Substitutions in a minibinder against a Chloroflexota Nudix hydrolase domain-containing protein

The target was a Nudix hydrolase domain-containing protein from Chloroflexota.

Target sequence: MRKIYDRISAGGLVYKNQNSNIHFVICFKKSTNRWHLPKGTQEINENIKNTALREVEEETGLKVSIKNFLSNLEYSFMDKNNTINKKVVFYTMEPLGGSFANHDNEFDDVIWATKEKCIELLKYENERQLVNKAYQMVKKNG

Starting binder: MKSILYTEEEAEEMYEFLRNGEEEKAMAILRANAPKDATDLEKKLLVEPVLMSLYEMVEKLDKQ

Predicted structure:
Amino acid sequence: MRKIYDRISAGGLVYKNQNSNIHFVICFKKSTNRWHLPKGTQEINENIKNTALREVEEETGLKVSIKNFLSNLEYSFMDKNNTINKKVVFYTMEPLGGSFANHDNEFDDVIWATKEKCIELLKYENERQLVNKAYQMVKKNG
Amino acid sequence: MKSILYTEEEAEEMYEFLRNGEEEKAMAILRANAPKDATDLEKKLLVEPVLMSLYEMVEKLDKQ
Repeated sequence: MRKIYDRISAGGLVYKNQNSNIHFVICFKKSTNRWHLPKGTQEINENIKNTALREVEEETGLKVSIKNFLSNLEYSFMDKNNTINKKVVFYTMEPLGGSFANHDNEFDDVIWATKEKCIELLKYENERQLVNKAYQMVKKNG
Repeated sequence: MKSILYTEEEAEEMYEFLRNGEEEKAMAILRANAPKDATDLEKKLLVEPVLMSLYEMVEKLDKQ
């Protein structure tokens, strides 16, 4: 009945809405040579919302607040003889302060990007779908 | 819940491909093990999260 997960990750779609121009934060990671949405792995005794907040704040340098649950992705993969059950959770978030200059200094770049620019830069379809879903949610809420 | 089942031998092959920068070869193994009745889009959405987890495992193994 209840699912137990071996690995949990969480992240966020940080947005700002200026004159009906909605922007999201995306991060470039040199280790993968790709743009990604900010997310990371849950620490011991950390609840999922705090994982999302911590990872987003670390990777972007911003202070943020969670607005809405956005998506839950569950899947399994194999490591040696073990099945690893994984859950990835995303929230929409608003900036409260901070600066990109405060982000982790491991060759990452952090930008505000329109929906269209996010779709252009994000390689993976599942991340593009998250941006589209977040855009619609933010637009409806106003 | 959706999953892709593959063998330990296939996992080791995928780790080696990713370590060598051959992502498309690892992706091909994942797609070959996806449900046969899935559309191309459904396969893509299923395999991408798994591929990202495999990258995480490669990074972990390389840091020991």

None of these binders was made or assayed, and all structures and binding effects are predictions.

The first mutant, K2R, ranked about level with the starting design, which remained the running best. Lys2, in the binder's N-terminal loop, only grazed target Tyr75 and Ser76, and arginine found no lasting partner.

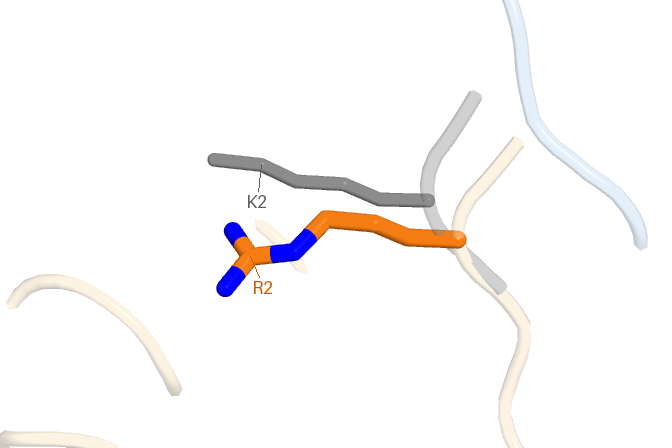
K2R, with the old side chain gray and the new one orange; target residues, blue in close-ups, are too distant to appear here. Dashes in these pictures mark polar contacts in a single prediction; the text goes by what most predictions agree on, which may be fewer bonds.

A11Q, in helix 1, was predicted to strengthen binding greatly. Alanine had made no stable contact, whereas glutamine lay against target Asp79 and hydrogen-bonded to it and to the Lys80 backbone. Binder Tyr15 lost its bond to Asp79, while binder Ser53 gained one to target Lys86. The amide's reach and hydrogen bonding probably suited this polar target loop. A11Q was carried forward.

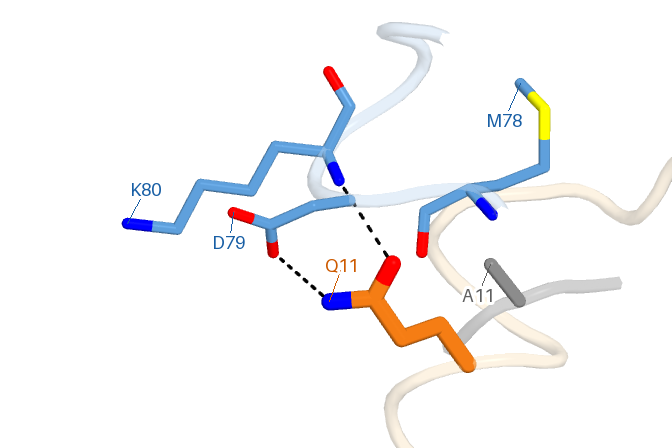
A11Q beside target Met78, Asp79 and Lys80.

S53D, in helix 3, was computed to be favorable. Aspartate kept serine's hydrogen bond to target Tyr75 and its contact with Phe77, and turned the hydrogen bond with Lys86 into a salt bridge, a plausible source of the gain. Binder Glu56 gave up its own bridge to that lysine, and binder Lys2 and Ile4 formed main-chain hydrogen bonds with target Ser76. The running best became A11Q/S53D.

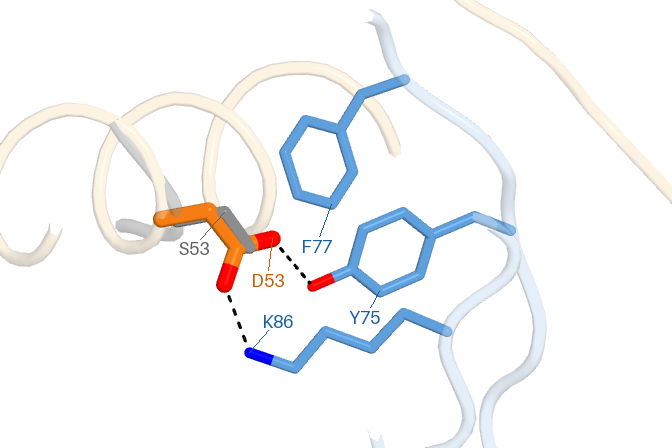
S53D with target Tyr75, Phe77 and Lys86.

The helix 3 mutant K44Y ranked lower and was dropped. Lysine had rested against target Glu125, and tyrosine made no persistent contact. A flexible, positive side chain may have been a better neighbor for that carboxylate.

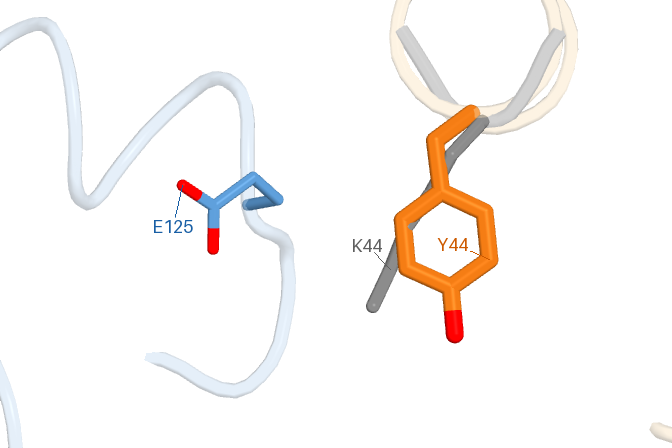
K44Y near target Glu125.

E48N, a turn further along, was computed to be strongly unfavorable and was not kept. Glutamate had lain against target Tyr124 and Glu125 and hydrogen-bonded to the backbone of Glu125 and Asn126. Asparagine still touched Tyr124 and bonded to Asn126, but lost the backbone bonds. Backbone NH groups at the start of a helix welcome a carboxylate, and a shorter, neutral amide was probably a poor replacement.

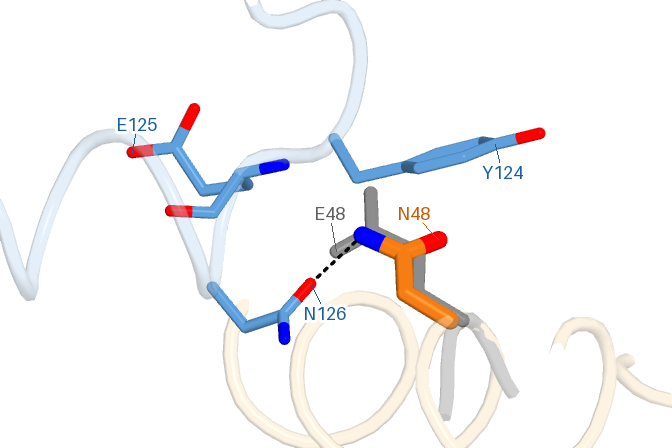
E48N with target Tyr124, Glu125 and Asn126.

With S3Q, predicted binding was essentially unchanged, and the running best stood. This loop serine had only brushed target Ser76. Glutamine made fuller contact, to no evident benefit.

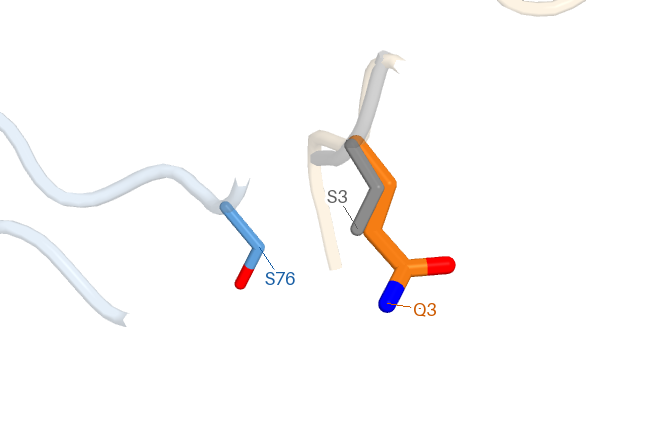
S3Q next to target Ser76.

Q11F was predicted to weaken binding, so Gln11 stayed. Phenylalanine leaned on target Lys80 but could not reproduce glutamine's hydrogen bonds to Asp79 and the Lys80 backbone. Binder Glu8 traded a hydrogen bond with target Asn81 for a salt bridge with Lys80, which apparently did not compensate.

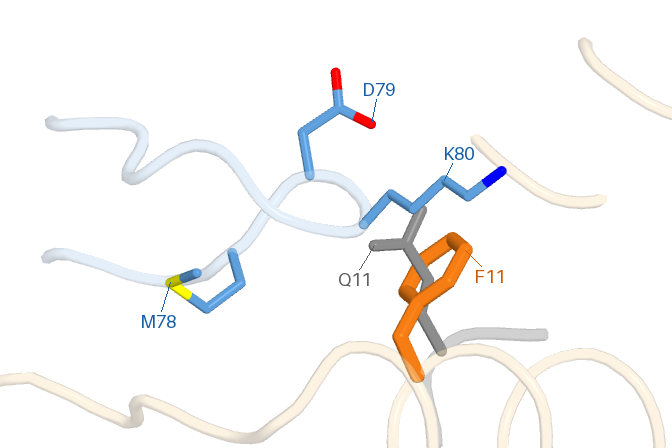
Q11F with target Met78, Asp79 and Lys80.

I4F was computed to be roughly neutral and was not adopted. Both residues hydrogen-bonded to target Ser76 backbone to backbone, which needs no particular side chain. Elsewhere, packing gains and losses may have offset each other: binder Leu46 reached target Leu73, for example, while binder Met57 left target Phe77.

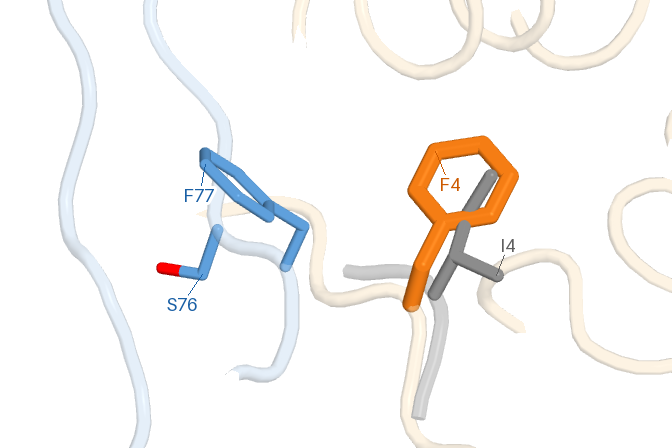
I4F alongside target Ser76 and Phe77.

L45R, in helix 3, ranked below the running best and was discarded. Leucine had nestled against target Glu125, Asn126 and Gln129, whereas arginine offered only a hydrogen bond to Gln129. Although this target helix is polar, a snug fit against it seemed to count for more than the new bond.

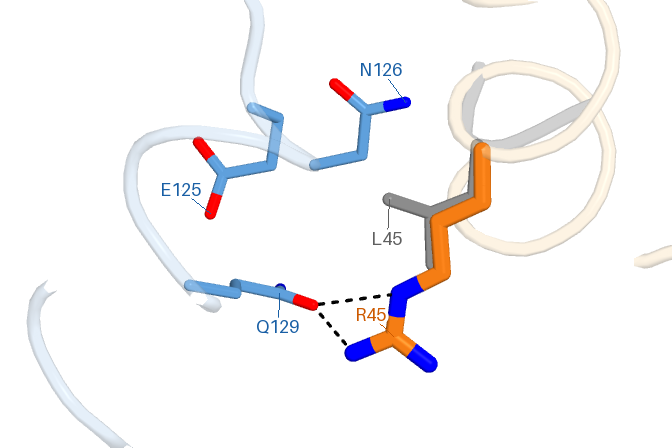
L45R facing target Glu125, Asn126 and Gln129.

S3A ranked higher, making S3A/A11Q/S53D the running best. Alanine settled against target Ser76, which serine had merely skimmed. Glutamine had made that contact too without helping, so the contact alone did not explain the gain. A small nonpolar group may simply have fitted the loop better.

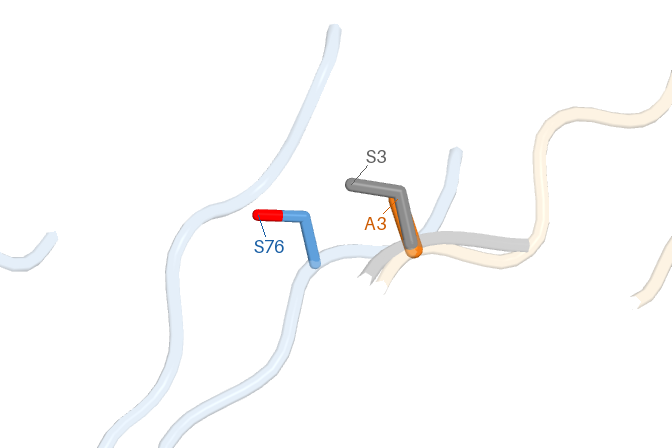
S3A beside target Ser76.

K2L made no appreciable difference to predicted binding and was left behind. Leucine preserved lysine's main-chain hydrogen bond with target Ser76, suggesting that the backbone did the work at this position.

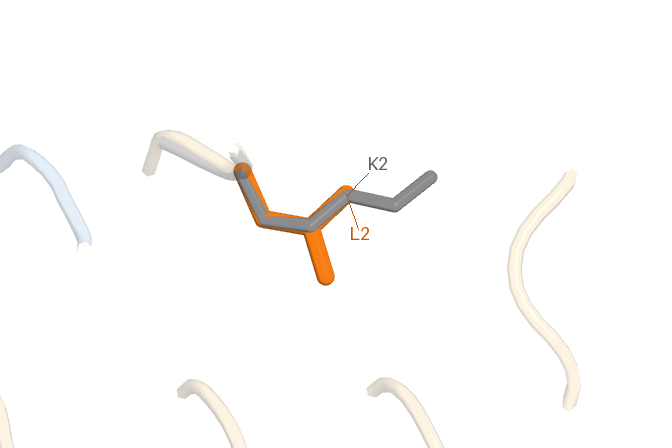
K2L, with no target residue near enough to draw.

For Q11V, the computed effect was strongly unfavorable, and glutamine was retained. Valine touched target Phe77 in place of the hydrogen bonds to Asp79 and Lys80. The binder's N-terminal loop also rearranged, with Lys2 and Ile4 losing their backbone bonds to target Ser76 as binder Tyr6 gained one to target Met78. Together with Q11F, this suggested that hydrophobic contact could not replace the amide.

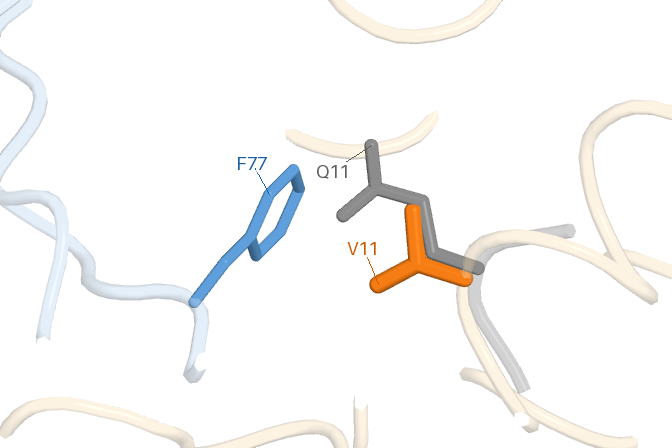
Q11V near target Phe77, with the old binder superposed on the new pose.

Y6Q was predicted to weaken binding sharply and was rejected. Like tyrosine, glutamine lay against target Met78 and hydrogen-bonded to its backbone, and the binder even gained contacts elsewhere. The contacts did not explain the loss, though the ring may have helped hold the binder's loop in shape.

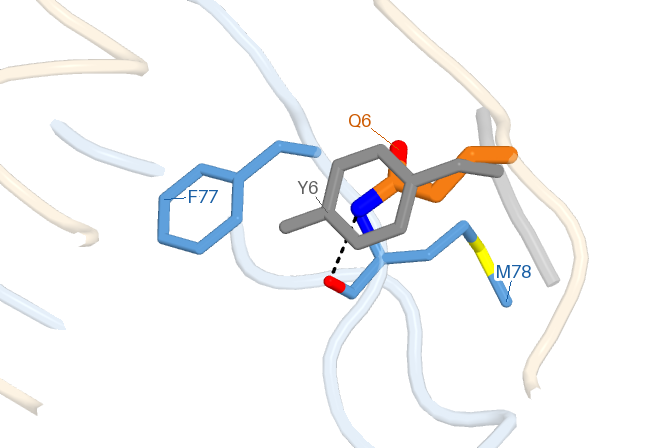
Y6Q with target Phe77 and Met78.

K2M ranked alongside the running best without displacing it. The backbone hydrogen bond to target Ser76 survived again, consistent with the indifference to arginine and leucine here.

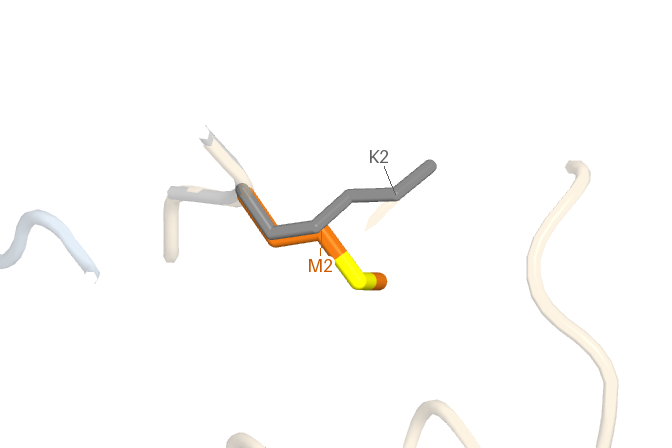
K2M, with no target residue within drawing distance.

I4T ranked far lower and was set aside. Threonine lost isoleucine's main-chain bond to target Ser76 and made only glancing contact with Ser76 and Met78, while binder Leu46 came away from target Tyr75. Since phenylalanine had been tolerated, a sizeable hydrophobic side chain was probably needed to position this stretch of backbone.

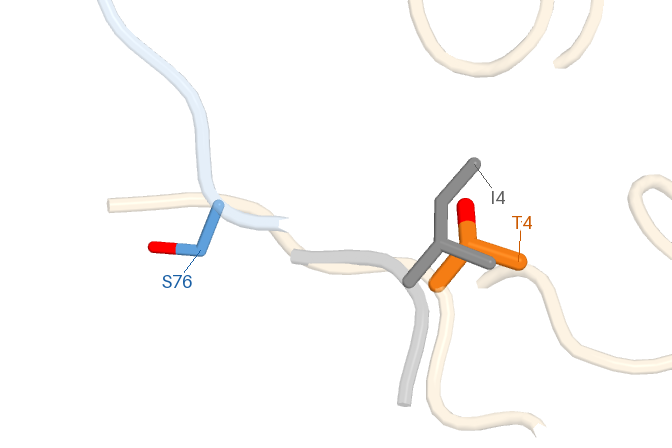
I4T next to target Ser76.

A3D was computed to be highly unfavorable, so Ala3 remained. Aspartate hardly reached target Ser76, against which alanine had sat. Binder Ile4 lost its backbone bond to that serine, and binder Met1 left target Glu74 and Tyr75. A carboxylate is costly to strip of water and may have lifted the loop off the target strand.

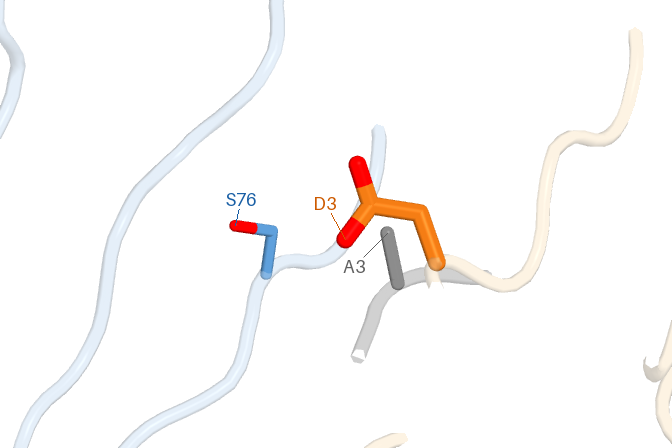
A3D near target Ser76.

L51N, in helix 3, ranked much lower and was not taken forward. Leucine had rested on target Tyr124, but the mutant could not be placed reliably on the target, leaving its contacts uncertain. Asparagine is polar and a poor helix former, so it may have disturbed either the packing or the helix itself.

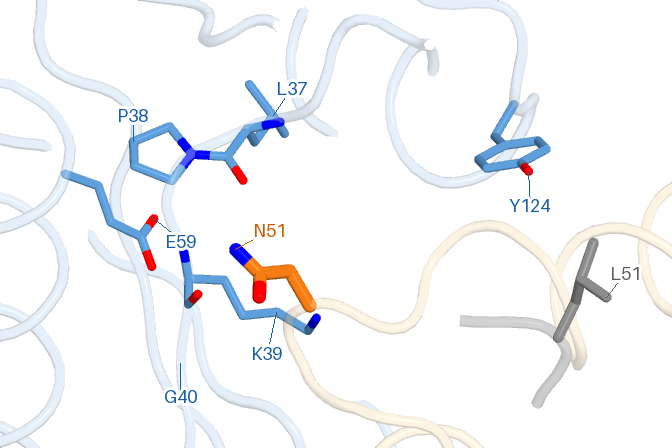
L51N overlaid on the earlier design's pose, with target Leu37, Pro38, Lys39, Gly40, Glu59 and Tyr124.

The charge reversal E48K was predicted to weaken binding greatly and was also discarded. Lysine kept the contact with target Tyr124 and formed a salt bridge with Glu125, but lost glutamate's hydrogen bonds to the backbone of Glu125 and Asn126. Asparagine had lost the same bonds, making them the likely reason glutamate was preferred.

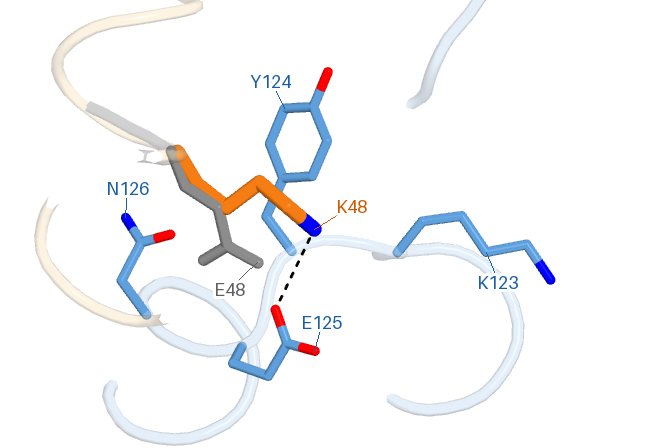
E48K with target Lys123, Tyr124, Glu125 and Asn126.

The overall best design was S3A/A11Q/S53D, which ranked far higher than the starting binder and had a confidently predicted interface.

Final binder: MKAILYTEEEQEEMYEFLRNGEEEKAMAILRANAPKDATDLEKKLLVEPVLMDLYEMVEKLDKQ

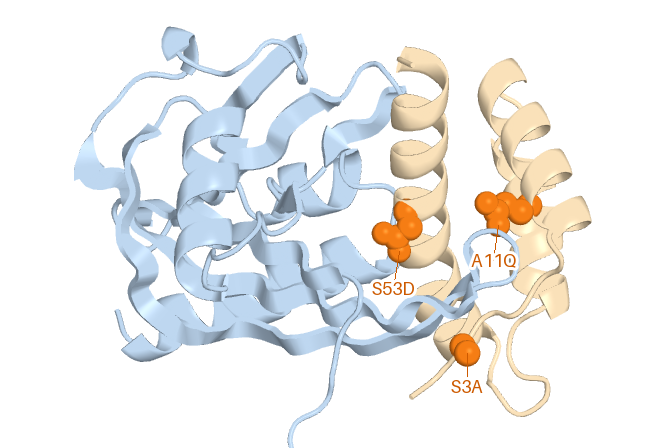
The whole final complex, with the target pale blue, the binder pale orange and the side chains introduced by S3A/A11Q/S53D as orange spheres.

The predictions favored a binder whose N-terminal loop paired with the target strand at Ser76 and continued along Met78. Binder position 2 accepted every side chain tried, position 3 did best with alanine, position 4 took a large hydrophobic residue, and position 6 preferred tyrosine to glutamine. At position 11 they favored glutamine, able to hydrogen-bond to target Asp79 and the Lys80 backbone.

In helix 3, the predictions favored carboxylates with specific partners: Glu48 at the backbone of target Glu125 and Asn126, and Asp53 at target Tyr75 and Lys86. Around these, binder Lys44, Leu45 and Leu51 covered the target surface from Tyr124 to Gln129. The changes to avoid were an acid at position 3, a small polar residue at 4 or 51, a hydrophobic residue at 11, tyrosine at 44, arginine at 45 and loss of the carboxylate at 48, even in exchange for a new salt bridge.